Engineer: The target is UPF0235 protein GL267_00605 from Acidithiobacillus: MLPPYLRLQGDGLYLRVHVQPGAKADEITGCHGDALKIRLRARAMEGAANTALSAFLCATLHLRNSQITLVQGESARTKVLWIRAASTRTRSQLAEYATPSYPNPVHRKIR

The starting nanobody, numbered sequentially like the target, is: DVQLQASGGGSVQAGGSLRLSCVASQNVSDFDVLGWYRQVPGSQRERVALIIGTENNYAGSVEGRFTISRDNAKNSIYLQMNNLKPEDSAVYYCRAIDEDDYWGQGTQVTVSS

Analyst: Every structure and every change in binding here is a prediction, not a measurement.

Engineer: The first candidate is D32Q, in the binder's CDR1. D32 packs against target R84 and forms a salt bridge with it, but also sits near the like-charged target D11. What happens to complex formation?

Analyst: It is predicted to be strongly disfavoured, with no reliable pose. Glutamine removes the repulsion from D11 but gives up the salt bridge, which probably matters more. The starting design remains the baseline.

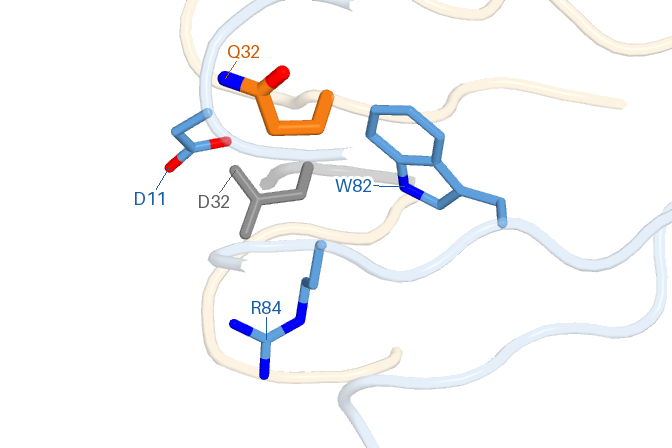
D32Q beside target D11, W82 and R84, with the old side chain gray, the new one orange and target residues blue. Only one of the repeated predictions is pictured each time, with dashes for its possible hydrogen bonds; the text follows the consensus of the predictions, so the two can differ.

Engineer: Next come T54Q in CDR2 and D98Y in CDR3. T54 only grazes target Q9, and D98 has a backbone hydrogen bond with target R84. Which way does binding move?

Analyst: Sharply downward in the prediction, and the binder has no clear placement. A bulky tyrosine might disturb the loop near R84, but either swap could be responsible.

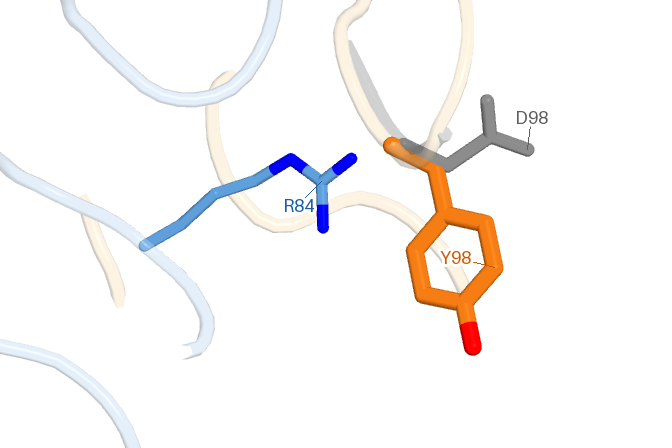
D98Y near target R84, laid onto the baseline pose.

Engineer: Does D32I with E55V weaken or strengthen the association? D32 pairs with target R84. E55, in CDR2, forms a salt bridge with target R7, packs against Q9 and hydrogen-bonds to Y14.

Analyst: It is predicted to weaken it greatly, leaving no dependable pose. Both acids become hydrocarbons, which cannot pair with arginine. That fits the D32Q result, though the two losses can't be separated here.

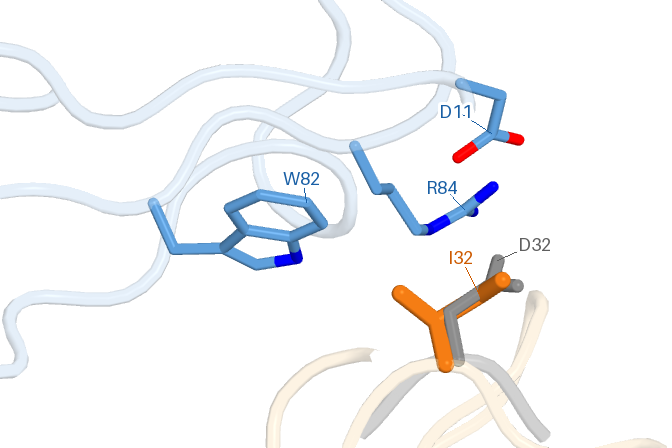
D32I with target D11, W82 and R84.

Engineer: How do N57T and D98T affect complex formation? N57, in CDR2, hydrogen-bonds to the backbone of target V71, and D98 has its backbone bond with target R84.

Analyst: It is predicted to be heavily disfavoured, and the docking is uncertain. Threonine may be too short to reach V71, or its branch may strain the loop at 98.

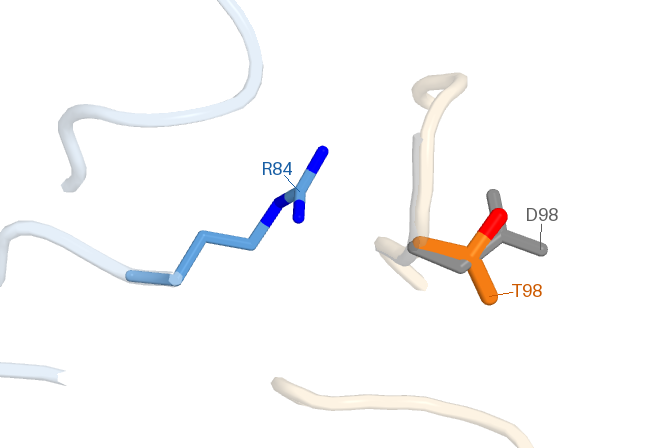
D98T near target R84, placed on the baseline pose.

Engineer: Take D98N with E99D in CDR3. D98 has that bond with R84, while E99 has backbone hydrogen bonds with target R64 and S66 and salt bridges to R64 and R84. In which direction does binding go?

Analyst: Upward: predicted binding improves, and this becomes the baseline. N98 keeps its backbone bond. D99 keeps both salt bridges and the S66 bond, losing the hydrogen bond with R64. Asparagine preserves aspartate's shape and may ease charge crowding in this acidic loop, while the shorter acid has less flexibility to lose. Neither swap can take the credit alone.

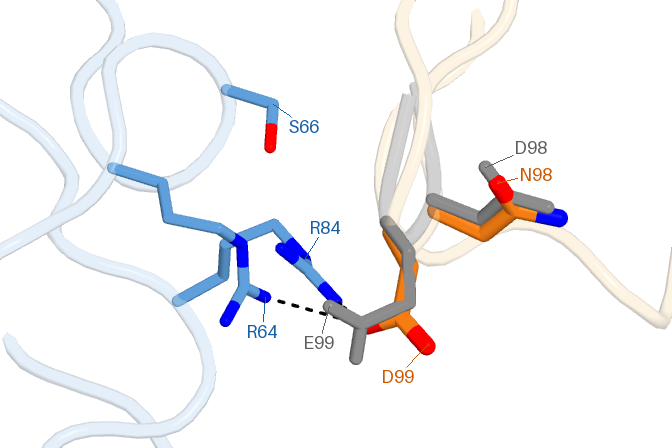
E99D and D98N with target R64, S66 and R84.

Engineer: Is the association weaker or stronger with I52K and I97T? I52, in CDR2, packs against target Y14 and W82 and has a backbone hydrogen bond with Q9. I97, in CDR3, rests against target S66.

Analyst: Much weaker, as modelled, with no settled pose. Both swaps make a packing residue more polar, and partly burying a lysine's charge could be costly.

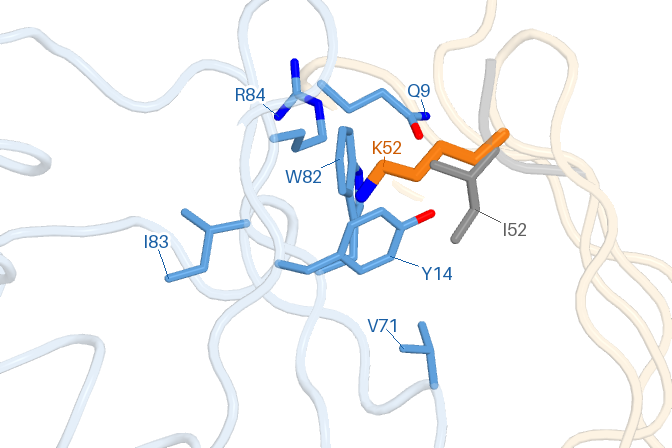
I52K among target Q9, Y14, V71, W82, I83 and R84, overlaid on the baseline pose.

Engineer: What about D100G in CDR3? In this baseline, D100 just brushes target S66.

Analyst: Complex formation is predicted to be strongly disfavoured, and no trustworthy pose emerges. Such a faint contact doesn't explain it. The aspartate may support the loop's shape or add general attraction to the target's arginines.

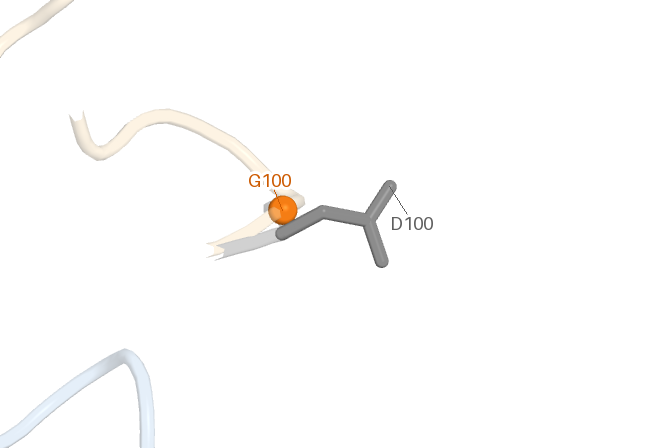
D100G on the baseline pose, with no target residue near enough to draw.

Engineer: And D100F, at that same light contact with S66? Up or down?

Analyst: Far down, by the prediction. F100 still only skims S66, so the ring finds no useful packing. With both the smallest residue and a large one faring badly, something specific to aspartate, perhaps its charge, seems to matter.

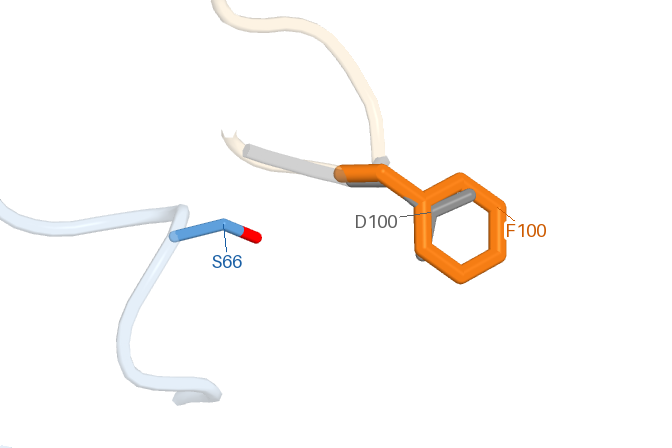
D100F beside target S66.

Engineer: Does I97L, at the contact with target S66, weaken or strengthen the association?

Analyst: It is expected to weaken it greatly, and the pose is unreliable. Leucine is just as hydrophobic but branches farther from the backbone, so isoleucine's shape probably matters to the packing or the loop.

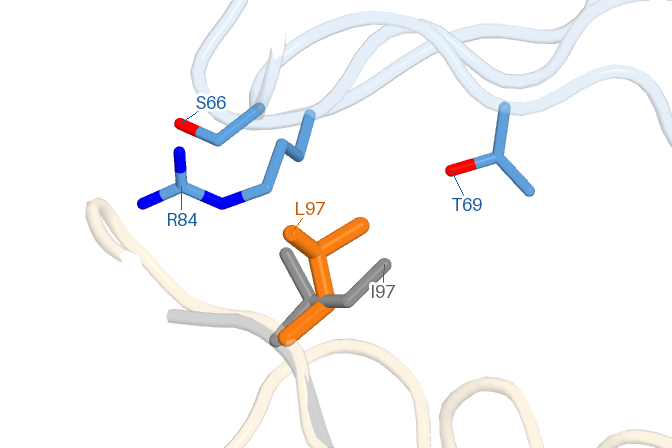
I97L near target S66, T69 and R84, set on the baseline pose.

Engineer: What does I52V do to complex formation? I52 lies against target Y14 and W82, with its backbone bonded to Q9.

Analyst: It is predicted to be strongly disfavoured, without a convincing pose. Valine is only one carbon smaller, which suggests that this aromatic patch needs a close fit.

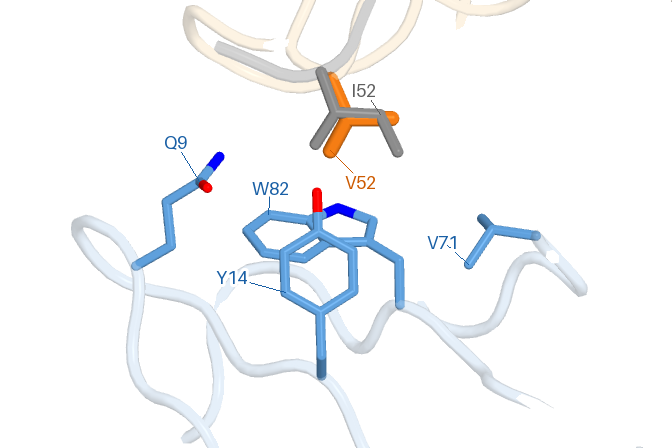
I52V with target Q9, Y14, V71 and W82, laid onto the baseline pose.

Engineer: Now N57F with D99L. N57 bonds to the backbone of target V71, and D99 has salt bridges to target R64 and R84 and a backbone bond with S66. Which way does binding shift?

Analyst: Predicted binding deteriorates steeply, and the placement is uncertain. Phenylalanine can't replace the amide's hydrogen bond and leucine can't pair with arginine, so either could account for it.

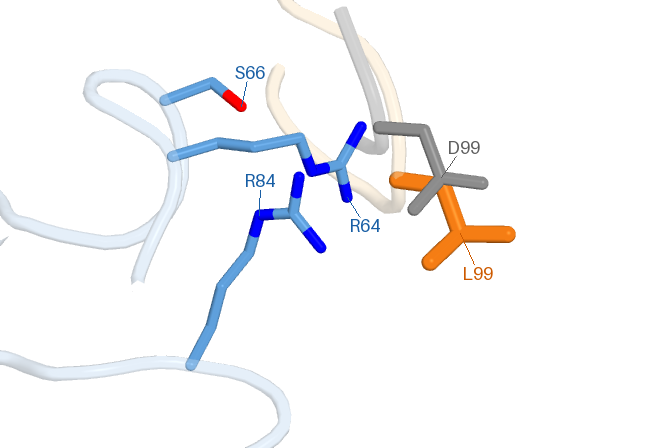
D99L with target R64, S66 and R84.

Engineer: Consider G53Q with E55D in CDR2. G53 hardly meets target Q9. E55 pairs with target R7, packs against Q9 and bonds to Y14. Weaker or stronger?

Analyst: Stronger in the prediction, so both swaps join the baseline. Q53 hydrogen-bonds to Q9 and packs against target W82. D55 keeps the R7 salt bridge and the Y14 bond, and now hydrogen-bonds to Q9. Glutamine plausibly fills space that glycine leaves empty while the shorter acid suits its polar neighbours, but their shares are unknown.

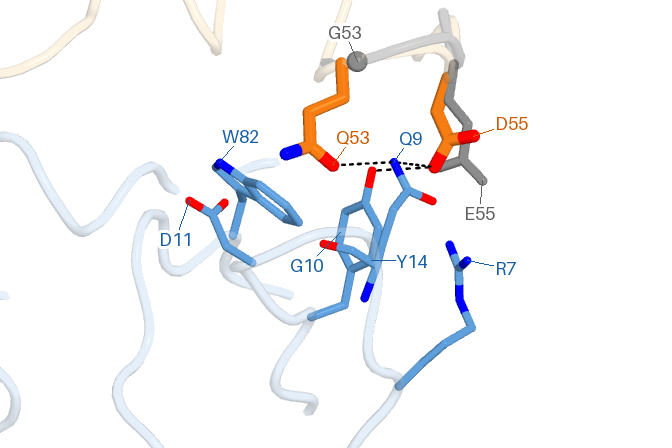
E55D and G53Q with target R7, Q9, G10, D11, Y14 and W82.

Engineer: How does complex formation respond to N57L with D99E? N57 bonds to the target's V71 backbone, and D99 engages target R64, S66 and R84.

Analyst: It is predicted to be heavily disfavoured. E99 keeps those contacts, but L57 trades the V71 bond for packing against target Y14. Elsewhere, binder T54 gains a bond to Q9 and D55 packs against Y14, while I52 loses its backbone bond with Q9 and I97 its contact with S66. The binder seems to shift, possibly because the anchor at 57 is gone, though the longer acid may contribute.

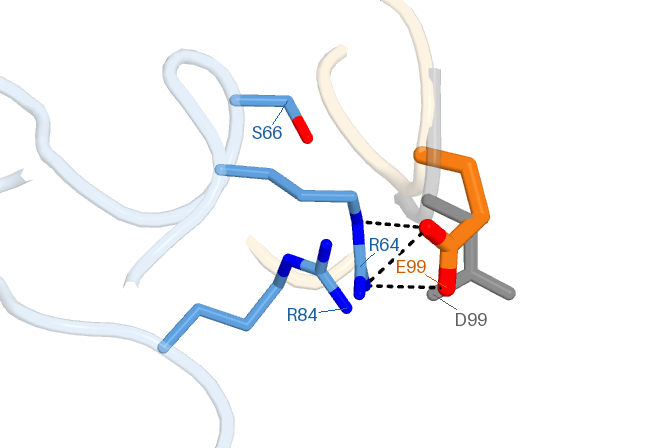
D99E with target R64, S66 and R84.

Engineer: And the direction for L50E with D99E? L50, in CDR2, packs against target V71, and D99 pairs with the two target arginines and bonds to S66.

Analyst: Sharply downward, as computed, with no credible pose. A charge against valine's hydrocarbon is a likely cause, but D99E again prevents a clean attribution.

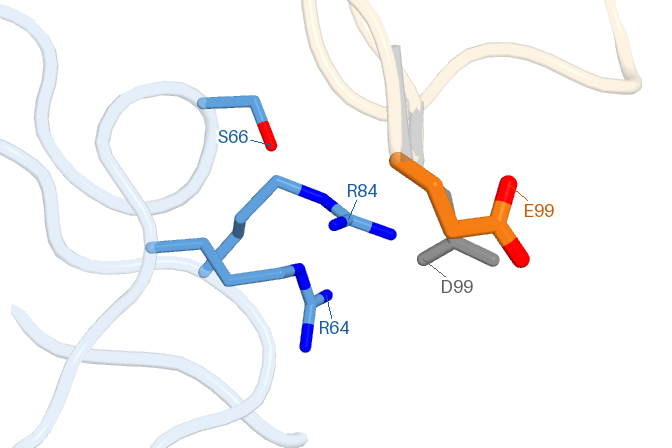
D99E near target R64, S66 and R84, overlaid on the baseline pose.

Engineer: Does I52F weaken or strengthen the association? I52 now packs against target Y14, V71 and W82, and has its backbone bond with Q9.

Analyst: It is predicted to weaken it greatly, leaving the pose unresolved. The ring may be too large. Since valine also fares badly, the site seems to select for size and shape as well as hydrophobicity.

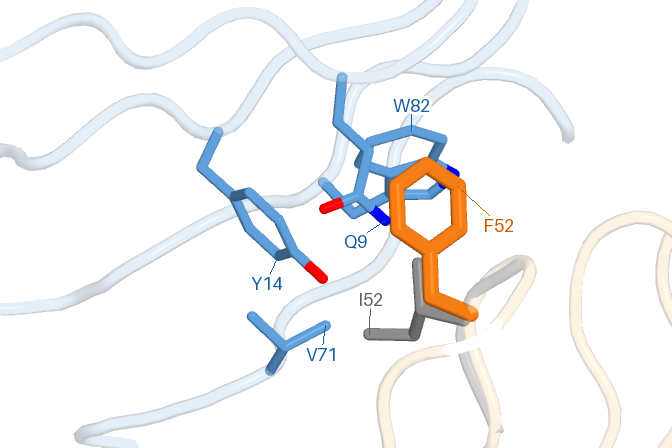
I52F among target Q9, Y14, V71 and W82, placed on the baseline pose.

Engineer: What about N56L in CDR2? N56 has no consistent contact with the target.

Analyst: Complex formation is predicted to be favoured, and this becomes the baseline. L56 has no consistent contact either, so contacts don't explain the gain. An effect on the loop's conformation is possible.

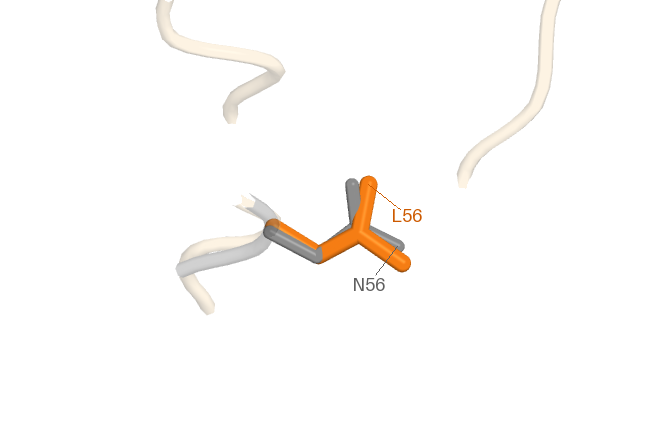
N56L, with no target residue close enough to show.

Engineer: Which way does binding go with Q53I and I97L? In this baseline, Q53 hydrogen-bonds to target D11 and packs against W82, and I97 rests against target S66.

Analyst: Downward: predicted binding deteriorates, so the baseline stays. I53 packs against Q9 and W82 but can't bond to D11, and L97 still meets S66. Binder D32 gains packing against R84, while I52 loses its backbone bond with Q9. The lost hydrogen bonds may matter, but I97L is unfavourable alone, so Q53I can't be singled out.

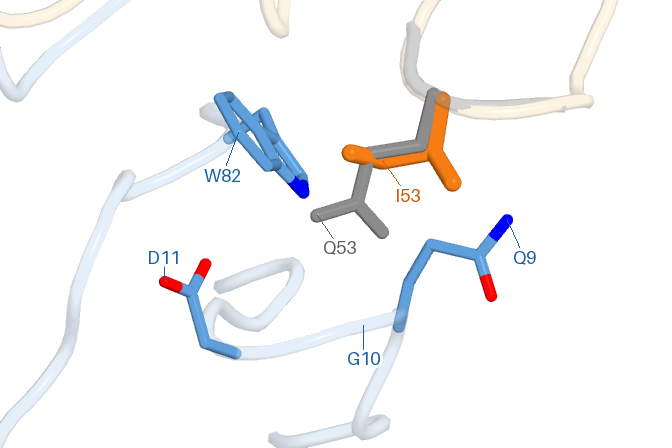
Q53I with target Q9, G10, D11 and W82.

Engineer: Which design is best overall?

Analyst: The one carrying G53Q, E55D, N56L, D98N and E99D. It is predicted to bind far better than the start, with a confidently modelled interface: DVQLQASGGGSVQAGGSLRLSCVASQNVSDFDVLGWYRQVPGSQRERVALIIQTDLNYAGSVEGRFTISRDNAKNSIYLQMNNLKPEDSAVYYCRAINDDDYWGQGTQVTVSS

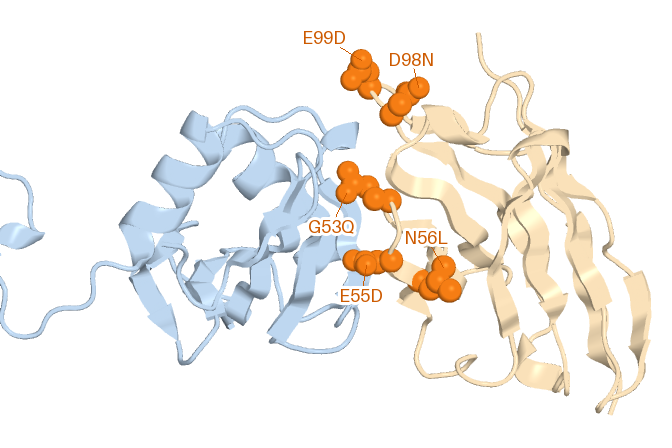
The whole final complex, with the target pale blue, the binder pale orange and the changed side chains as orange spheres.

Engineer: What does this target want from a binder?

Analyst: The predictions favour closely fitted aliphatic side chains on the target's strands: binder I52 against Y14, V71 and W82, and L50 against V71. Polar groups surround them, with Q53 bonding to target D11, D55 to Q9 and Y14, and N57 to the V71 backbone. The binder's framework R47, never swapped, also bonds to that backbone and pairs with target E74.

Target R84 favours acids, supplied by binder D32 and D99, and has a backbone bond with N98. Binder I97 and the D99 backbone meet target S66. The earlier salt bridges to target R7 and R64 are absent from the final model, so they look less essential. Binder D100 and L56 are favoured despite little or no contact.

The predictions argue against removing the acid at 32 or 100, resizing I52, or putting leucine at 97. On weaker evidence, from paired swaps, they also discourage charge at 50 or 52, hydrophobic residues at 55, 57 or 99, and tyrosine or threonine at 98.